# Nanobody edits against acetyl-CoA decarbonylase/synthase subunit epsilon

The target is the epsilon subunit of the acetyl-CoA decarbonylase/synthase complex from *Methanocaldococcus jannaschii*. The site spans a helix bearing hydrophobic and basic side chains, neighbouring strands and loops, and the N-terminal segment.

Target sequence: MDERFIAYIPTAGSNVAHAEITSPTLVKMMIRRAKKPILILGENLEENEKELISKLIEKFNLKTIKTPEEMNLMAIMKYLASSDYDLALFTGITYYYLAQAATHLKQFSNVVTISIDKYYQPNTLYSFPNLSKEEYLDYLRKLLEG

Starting nanobody (VHH) sequence: DVQLVESGGGLVQAGGSLRLSCAASGFTSDNALMYWGRQAPGKGREWVSGILVEEGPTAYAKSVKGRFTISRDNAKNTLYLQMNNLKPEDTALYYCARTDFSEGFRIYWGQGTQVTVSS

Predicted complex (target, then binder):
């Protein structure tokens, strides 16, 4: 067996080392299944992205916490770890800050973590792949369909 | 111990059909997303089809919609993927995956079953 498969070959009863790449279709299914989803919203978004994110919040009636404006990211992770939220979505957050925060949340909670940003985040459970700006807008529009 | 075991893969000619099974054991919750993914040689993993365990809503990747059907037998705790009109580009290791919203820090995976479609 080629050793290059070890990092991402599924094994029974174990976690994948890096975030599973997901799609808008699967993310919508997970949002609909969650009993208490939440969006953690950073500042690193362009205006047209913010507009689509605002529509997404309305469509799914998402509780939202803005970081760092309303609460710093690590404080949010501690809050979520002791909460009854079961799904946390992340976007607009600097890659290195989210990587540290998501690792903490996964270690201390059962919250399903999904990065819905244009940059792949290996430290959440699920993530969109690396996307161009136009591809990201298309992904956000697909989340709004249906 | 929790376990997912895939079966039903094999060699089939283009235009043929296969039915994959994923037997699940050791899970205590029905609040879950299950899905089939696949990985072709030298390519990344991609999702194929998903289902919400309790209520049954399904979804399909564009490349398989209309040809593949996901289903679940709750009594047998088994996930199925009926694959019709198979094409050579469907050749891949097929695996089932499960995310429980009560244990959302990990994805559970099976070992996979190989599907090879000859032209």
């Amino acid at each position: 067996m080629d050793e290059r498969f070890i990092a991402y070959i599924p094994t029974a009863g174990s976690n994948v080392a890096h975030a599973e790449i997901t799609s808008p279709t699967l993310v919508k299914m997970m949002i609909r299944r969650a009993k208490k989803p939440i969006l953690i919203l950073g500042e690193n978004l362009e205006e047209n992205e913010k507009e689509l994110i605002s529509k997404l919040i309305e469509k799914f009636n998402l509780k939202t916490i803005k970081t760092p404006e309303e609460m710093n990211l690590m404080a949010i992770m501690k809050y979520l770890a002791s909460s009854d939220y079961d799904l946390a979505l992340f976007t607009g957050i600097t890659y290195y800050y989210l990587a540290q925060a998501a690792t903490h949340l996964k270690q201390f909670s059962n919250v399903v973590t999904i990065s819905i940003d244009k940059y792949y985040q290996p430290n959440t459970l699920y993530s969109f792949p690396n996307l161009s700006k136009e591809e990201y807008l298309d992904y956000l529009r697909k989340l709004l369909e249906g | 111990d929790v376990q997912l075991v895939e079966s039903g893969g094999g060699l089939v000619q283009a235009g043929g059909s296969l039915r994959l099974s994923c037997a699940a054991s050791g899970f205590t919750s029905d609040n879950a997303l299950m899905y089939w993914g696949r990985q072709a040689p030298g390519k990344g993993r991609e999702w194929v089809s998903g289902i919400l365990v309790e209520e049954g809503p399904t979804a399909y990747a564009k490349s398989v919609k209309g040809r593949f059907t996901i289903s679940r037998d709750n009594a047998k705790n088994t996930l199925y993927l009926q694959m019709n009109n198979l094409k050579p580009e469907d050749t891949a290791l097929y695996y089932c995956a499960r995310t429980d919203f009560s244990e959302g820090f990990r994805i559970y995976w099976g070992q996979g079953t190989q599907v090879t479609v000859s032209s």

All structures and binding effects here, however plausible, are computed rather than measured. Residues are numbered sequentially along each chain, not by an antibody scheme. Each variant is compared with its parent, the best design up to that point.

## Thr99→Met

Thr99→Met in CDR3 gives a slight predicted gain. Threonine rests against target Tyr126 and hydrogen-bonds to it. Methionine gives up that bond but keeps the contact and also reaches Leu26 and Met30 on the target helix. The pose shifts, and binder Tyr35 now hydrogen-bonds to target Tyr126. The longer, nonpolar side chain probably suits this hydrophobic patch, and the edit is carried forward.

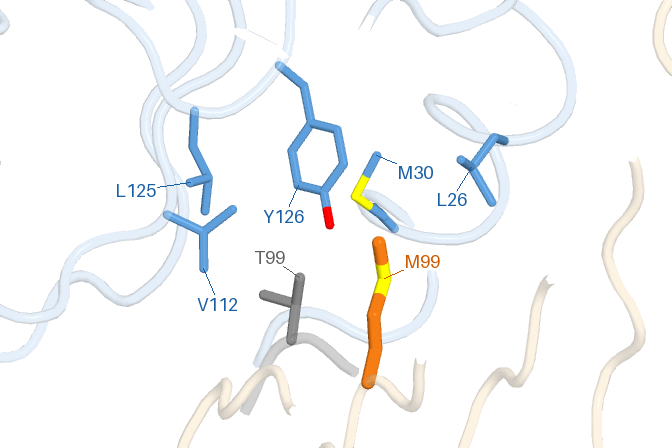
Thr99→Met, with the old side chain in gray, the new one in orange, and target residues including Leu26, Met30 and Tyr126 in blue. Each close-up shows one of several predicted models, with close polar atoms joined by dashes; only those that persist from model to model count as bonds in the text.

## Asn31→Trp

With Asn31→Trp in CDR1, the nanobody is a far poorer predicted binder. Asparagine hydrogen-bonds to target Arg33, whereas the tryptophan variant cannot be placed reliably, so its contacts are unknown. Losing a small hydrogen-bond acceptor, adding a bulky ring, or both could be responsible. The parent keeps Asn31.

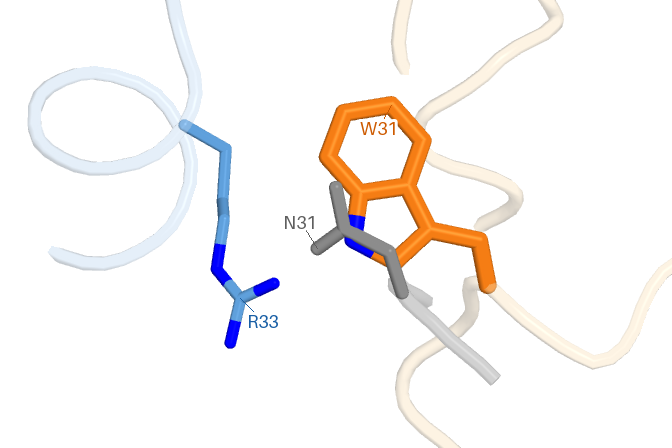
Asn31→Trp beside target Arg33.

## Phe105→Ile

Phe105→Ile in CDR3 is predicted to boost binding. Phenylalanine lies against target Met30, Ala34, Leu87 and Val112. As the pose shifts, isoleucine keeps the strand residues Leu87 and Val112, leaves the other two and meets target Asp86. A compact, branched side chain may fit this surface more easily than a broad ring. This variant becomes the parent.

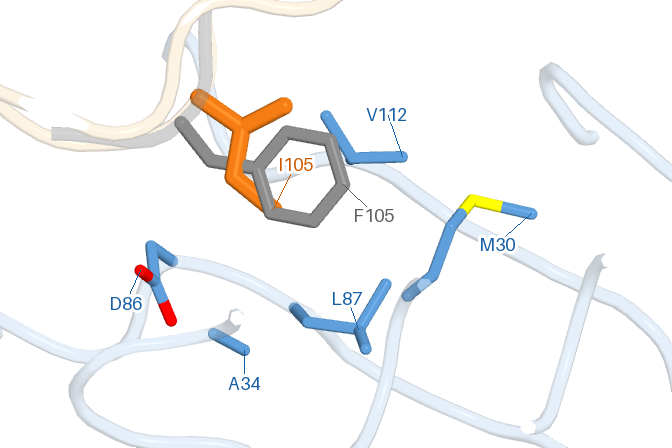
Phe105→Ile among target Met30, Ala34, Asp86, Leu87 and Val112.

## Pro57→Tyr

Pro57→Tyr in CDR2 leaves predicted binding about the same. Proline only grazes target Met29, while tyrosine makes fuller contact with it. Losses elsewhere, including the hydrogen bond from the backbone of binder Ser102 to target Lys35, may offset the added packing. The edit is not kept.

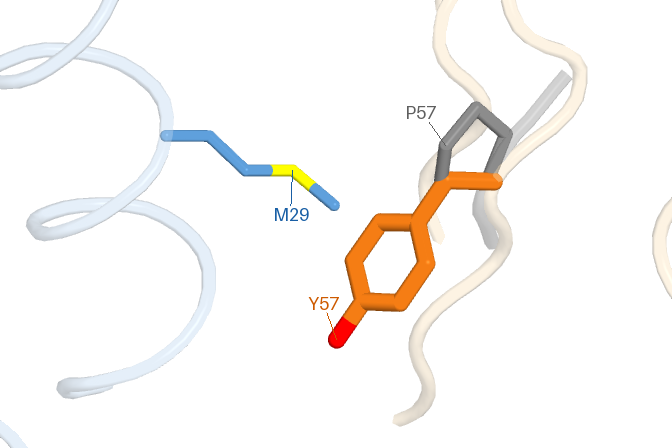
Pro57→Tyr next to target Met29.

## Ser102→Thr

After Ser102→Thr in CDR3, the modelled interaction is essentially unchanged. Both residues hydrogen-bond to target Lys35 through their backbone, which likely explains why an extra side-chain methyl matters little. Serine stays.

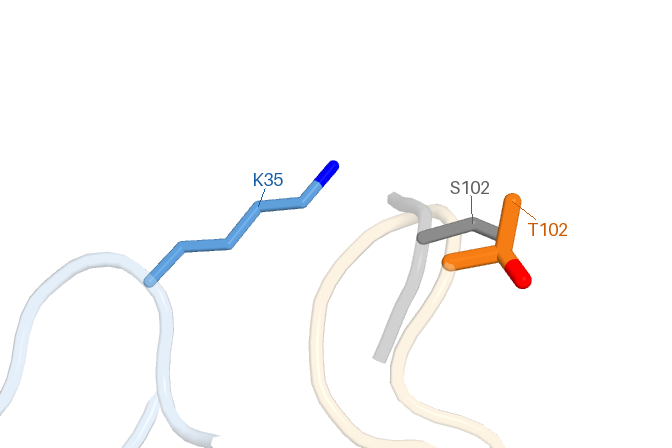
Ser102→Thr with target Lys35.

## Ile107→Leu

Ile107→Leu in CDR3 is predicted to diminish binding. Isoleucine sits against target Val112 and Tyr126. Leucine keeps Val112, trades Tyr126 for target Phe5 and Leu125, and forms backbone hydrogen bonds with target Phe5 and Ile6. Meanwhile, binder Glu55 loses its salt bridge to target Arg33, and binder Ser102 its bond to target Lys35. Moving the side-chain branch seems to cost more than the new contacts return, so isoleucine is retained.

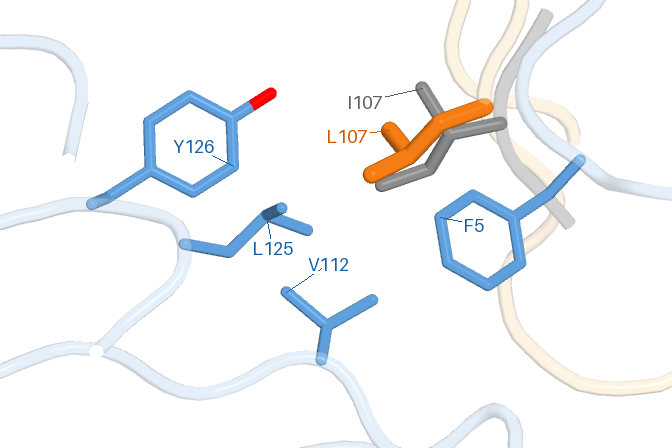
Ile107→Leu with target Phe5, Val112, Leu125 and Tyr126.

## Leu33→Phe

Leu33→Phe in CDR1 is about level with the parent by the score. Either side chain contacts Leu26 and Met29 on the target helix, so the larger ring finds no new partner. The pose shifts, with framework contacts both made and broken. The parent is unchanged.

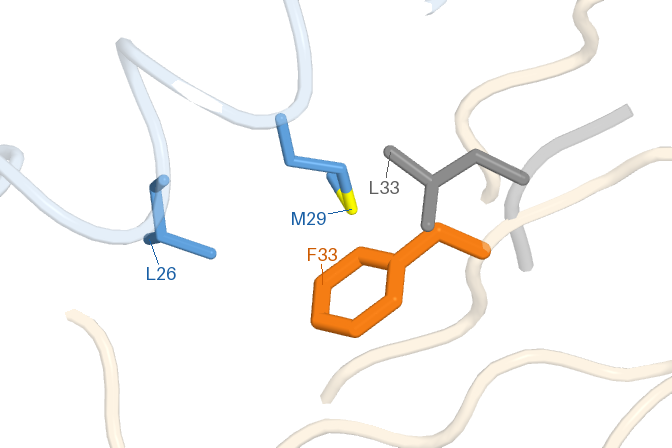
Leu33→Phe against target Leu26 and Met29.

## Pro57→Glu

With Pro57→Glu in CDR2, the modelled interaction gets stronger. Where proline only brushes target Met29, glutamate lies against it and forms a salt bridge with target Arg32. The pose shifts, and binder Leu52 regains contact with Met29. Tyrosine at position 57 also reaches that methionine without benefit, so the charge pairing is the likelier source of the gain. Glu57 is carried forward.

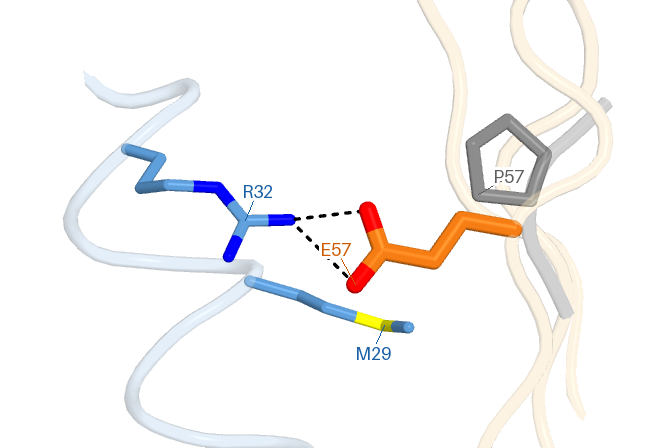
Pro57→Glu with target Met29 and Arg32.

## Leu52→Ile

Leu52→Ile in CDR2 makes no appreciable difference to predicted binding. Both isomers contact target Met29 and Arg33, suggesting that either shape serves here. In the shifted pose, the framework picks up target Thr11 while binder Glu57 slips off target Met29. Leucine remains.

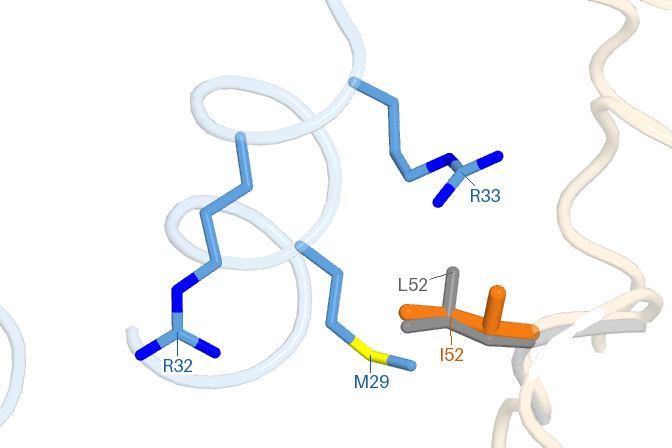
Leu52→Ile near target Met29, Arg32 and Arg33.

## Ile105→Phe

Ile105→Phe, which returns the starting residue to CDR3, brings a predicted loss. The ring keeps target Leu87 and Val112, drops Asp86, and adds Met30, Arg33 and Ala34. However, the pose shifts: binder Leu33 and Leu52 leave target Met29, and binder Glu57 loses its salt bridge to target Arg32. The ring may gain its own contacts at the expense of the fit along the helix. Isoleucine, favored in both comparisons, stays.

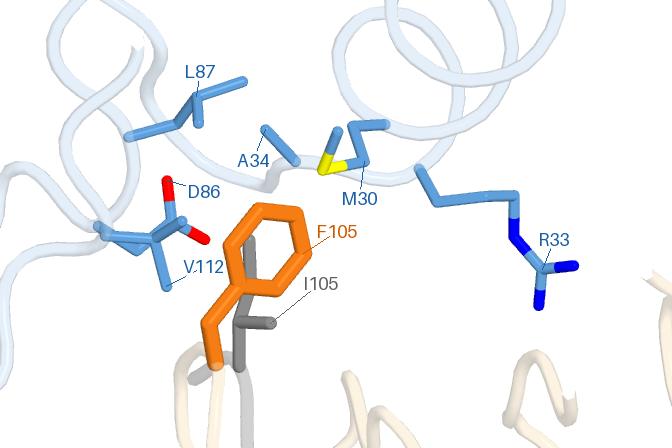
Ile105→Phe among target Met30, Arg33, Ala34, Asp86, Leu87 and Val112.

## Leu33→Phe alongside Glu57

On the parent carrying Glu57, Leu33→Phe in CDR1 is slightly inferior by the score. Phenylalanine again touches the same target residues as leucine, Leu26 and Met29. This time the change in pose takes binder Leu52 and Glu57 off Met29, so the ring may disturb neighbours that share this methionine. The edit is dropped.

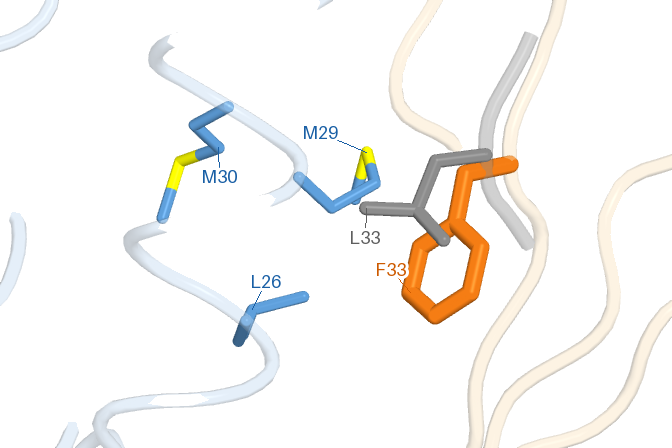
Leu33→Phe with target Leu26, Met29 and Met30.

## Arg106→Asn

Arg106→Asn in CDR3 yields neither a clear predicted gain nor a loss. Arginine forms a salt bridge with target Glu3, while asparagine has no lasting contact with the target. The bridge may contribute little, or new framework contacts in the shifted pose may compensate. The parent keeps arginine.

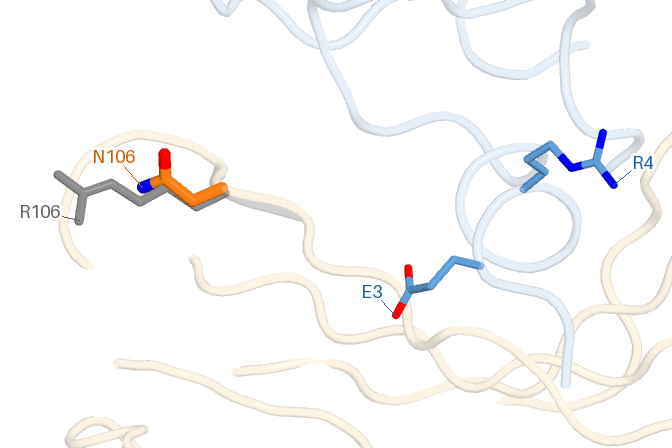
Arg106→Asn near target Glu3 and Arg4.

## Arg106→Lys

Predicted binding holds roughly steady with Arg106→Lys. Lysine preserves the positive charge, yet it neither maintains the bridge to target Glu3 nor finds another stable partner as the pose shifts. Together with the asparagine variant, this suggests that the bridge is dispensable. The edit is not adopted.

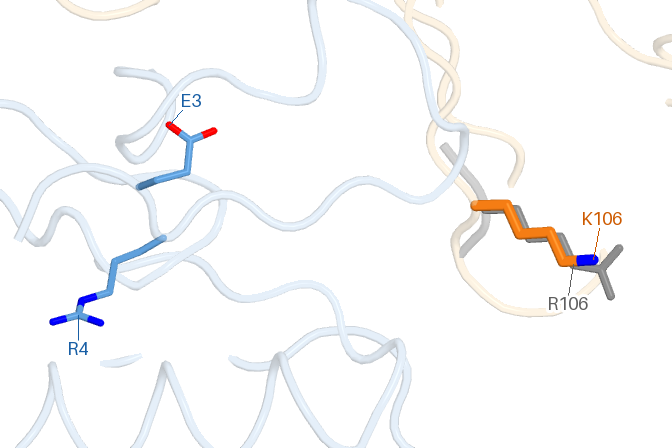
Arg106→Lys near target Glu3 and Arg4.

## Thr58→Ile

Thr58→Ile in CDR2 gives a predicted binder comparable to the parent. Both residues merely skim target Met29, so the added hydrophobic surface probably has little to rest against. Threonine is retained.

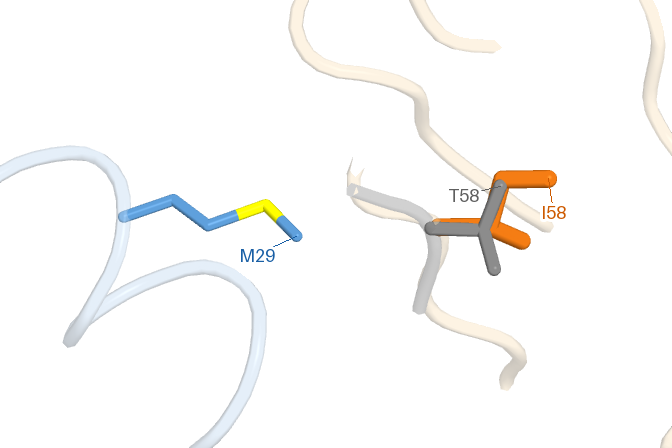
Thr58→Ile beside target Met29.

## Thr99→Met, Phe105→Ile and Pro57→Glu together

The best design of the series carries these three edits. It is a far better predicted binder than the starting nanobody, and its interface is modelled with confidence.

Final sequence: DVQLVESGGGLVQAGGSLRLSCAASGFTSDNALMYWGRQAPGKGREWVSGILVEEGETAYAKSVKGRFTISRDNAKNTLYLQMNNLKPEDTALYYCARMDFSEGIRIYWGQGTQVTVSS

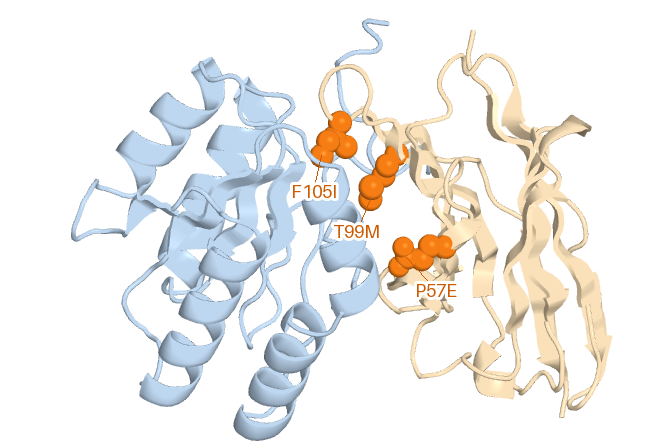
The whole final complex, with the target in pale blue, the binder in pale orange, and binder side chains Glu57, Met99 and Ile105 as orange spheres.

## What this target wants from a binder

The predictions favor aliphatic side chains over the hydrophobic centre of the site. Binder Met99 reaches target Met30 and Tyr126, Ile105 covers target Leu87 and Val112, and Ile107 spans target Val112 and Tyr126. Along the helix, the models favor leucine at binder position 33 and accept leucine or isoleucine at 52.

The helix's arginines are best met by acidic or small polar residues: binder Glu57 for target Arg32, and binder Asn31 and Glu55 for target Arg33. Binder Tyr35, Arg45, Trp47, Tyr95 and Trp109 extend the interface around target Glu20 and the N-terminal segment, though no variant tests them or Glu55. Binder positions 58, 102 and 106 tolerate the edits tried, without benefit.

The predictions argue most strongly against tryptophan at binder position 31, plainly against phenylalanine at 105 and leucine at 107, and at most mildly against phenylalanine at 33. Overall, they favor fitting shape and complementary charge over added aromatic bulk.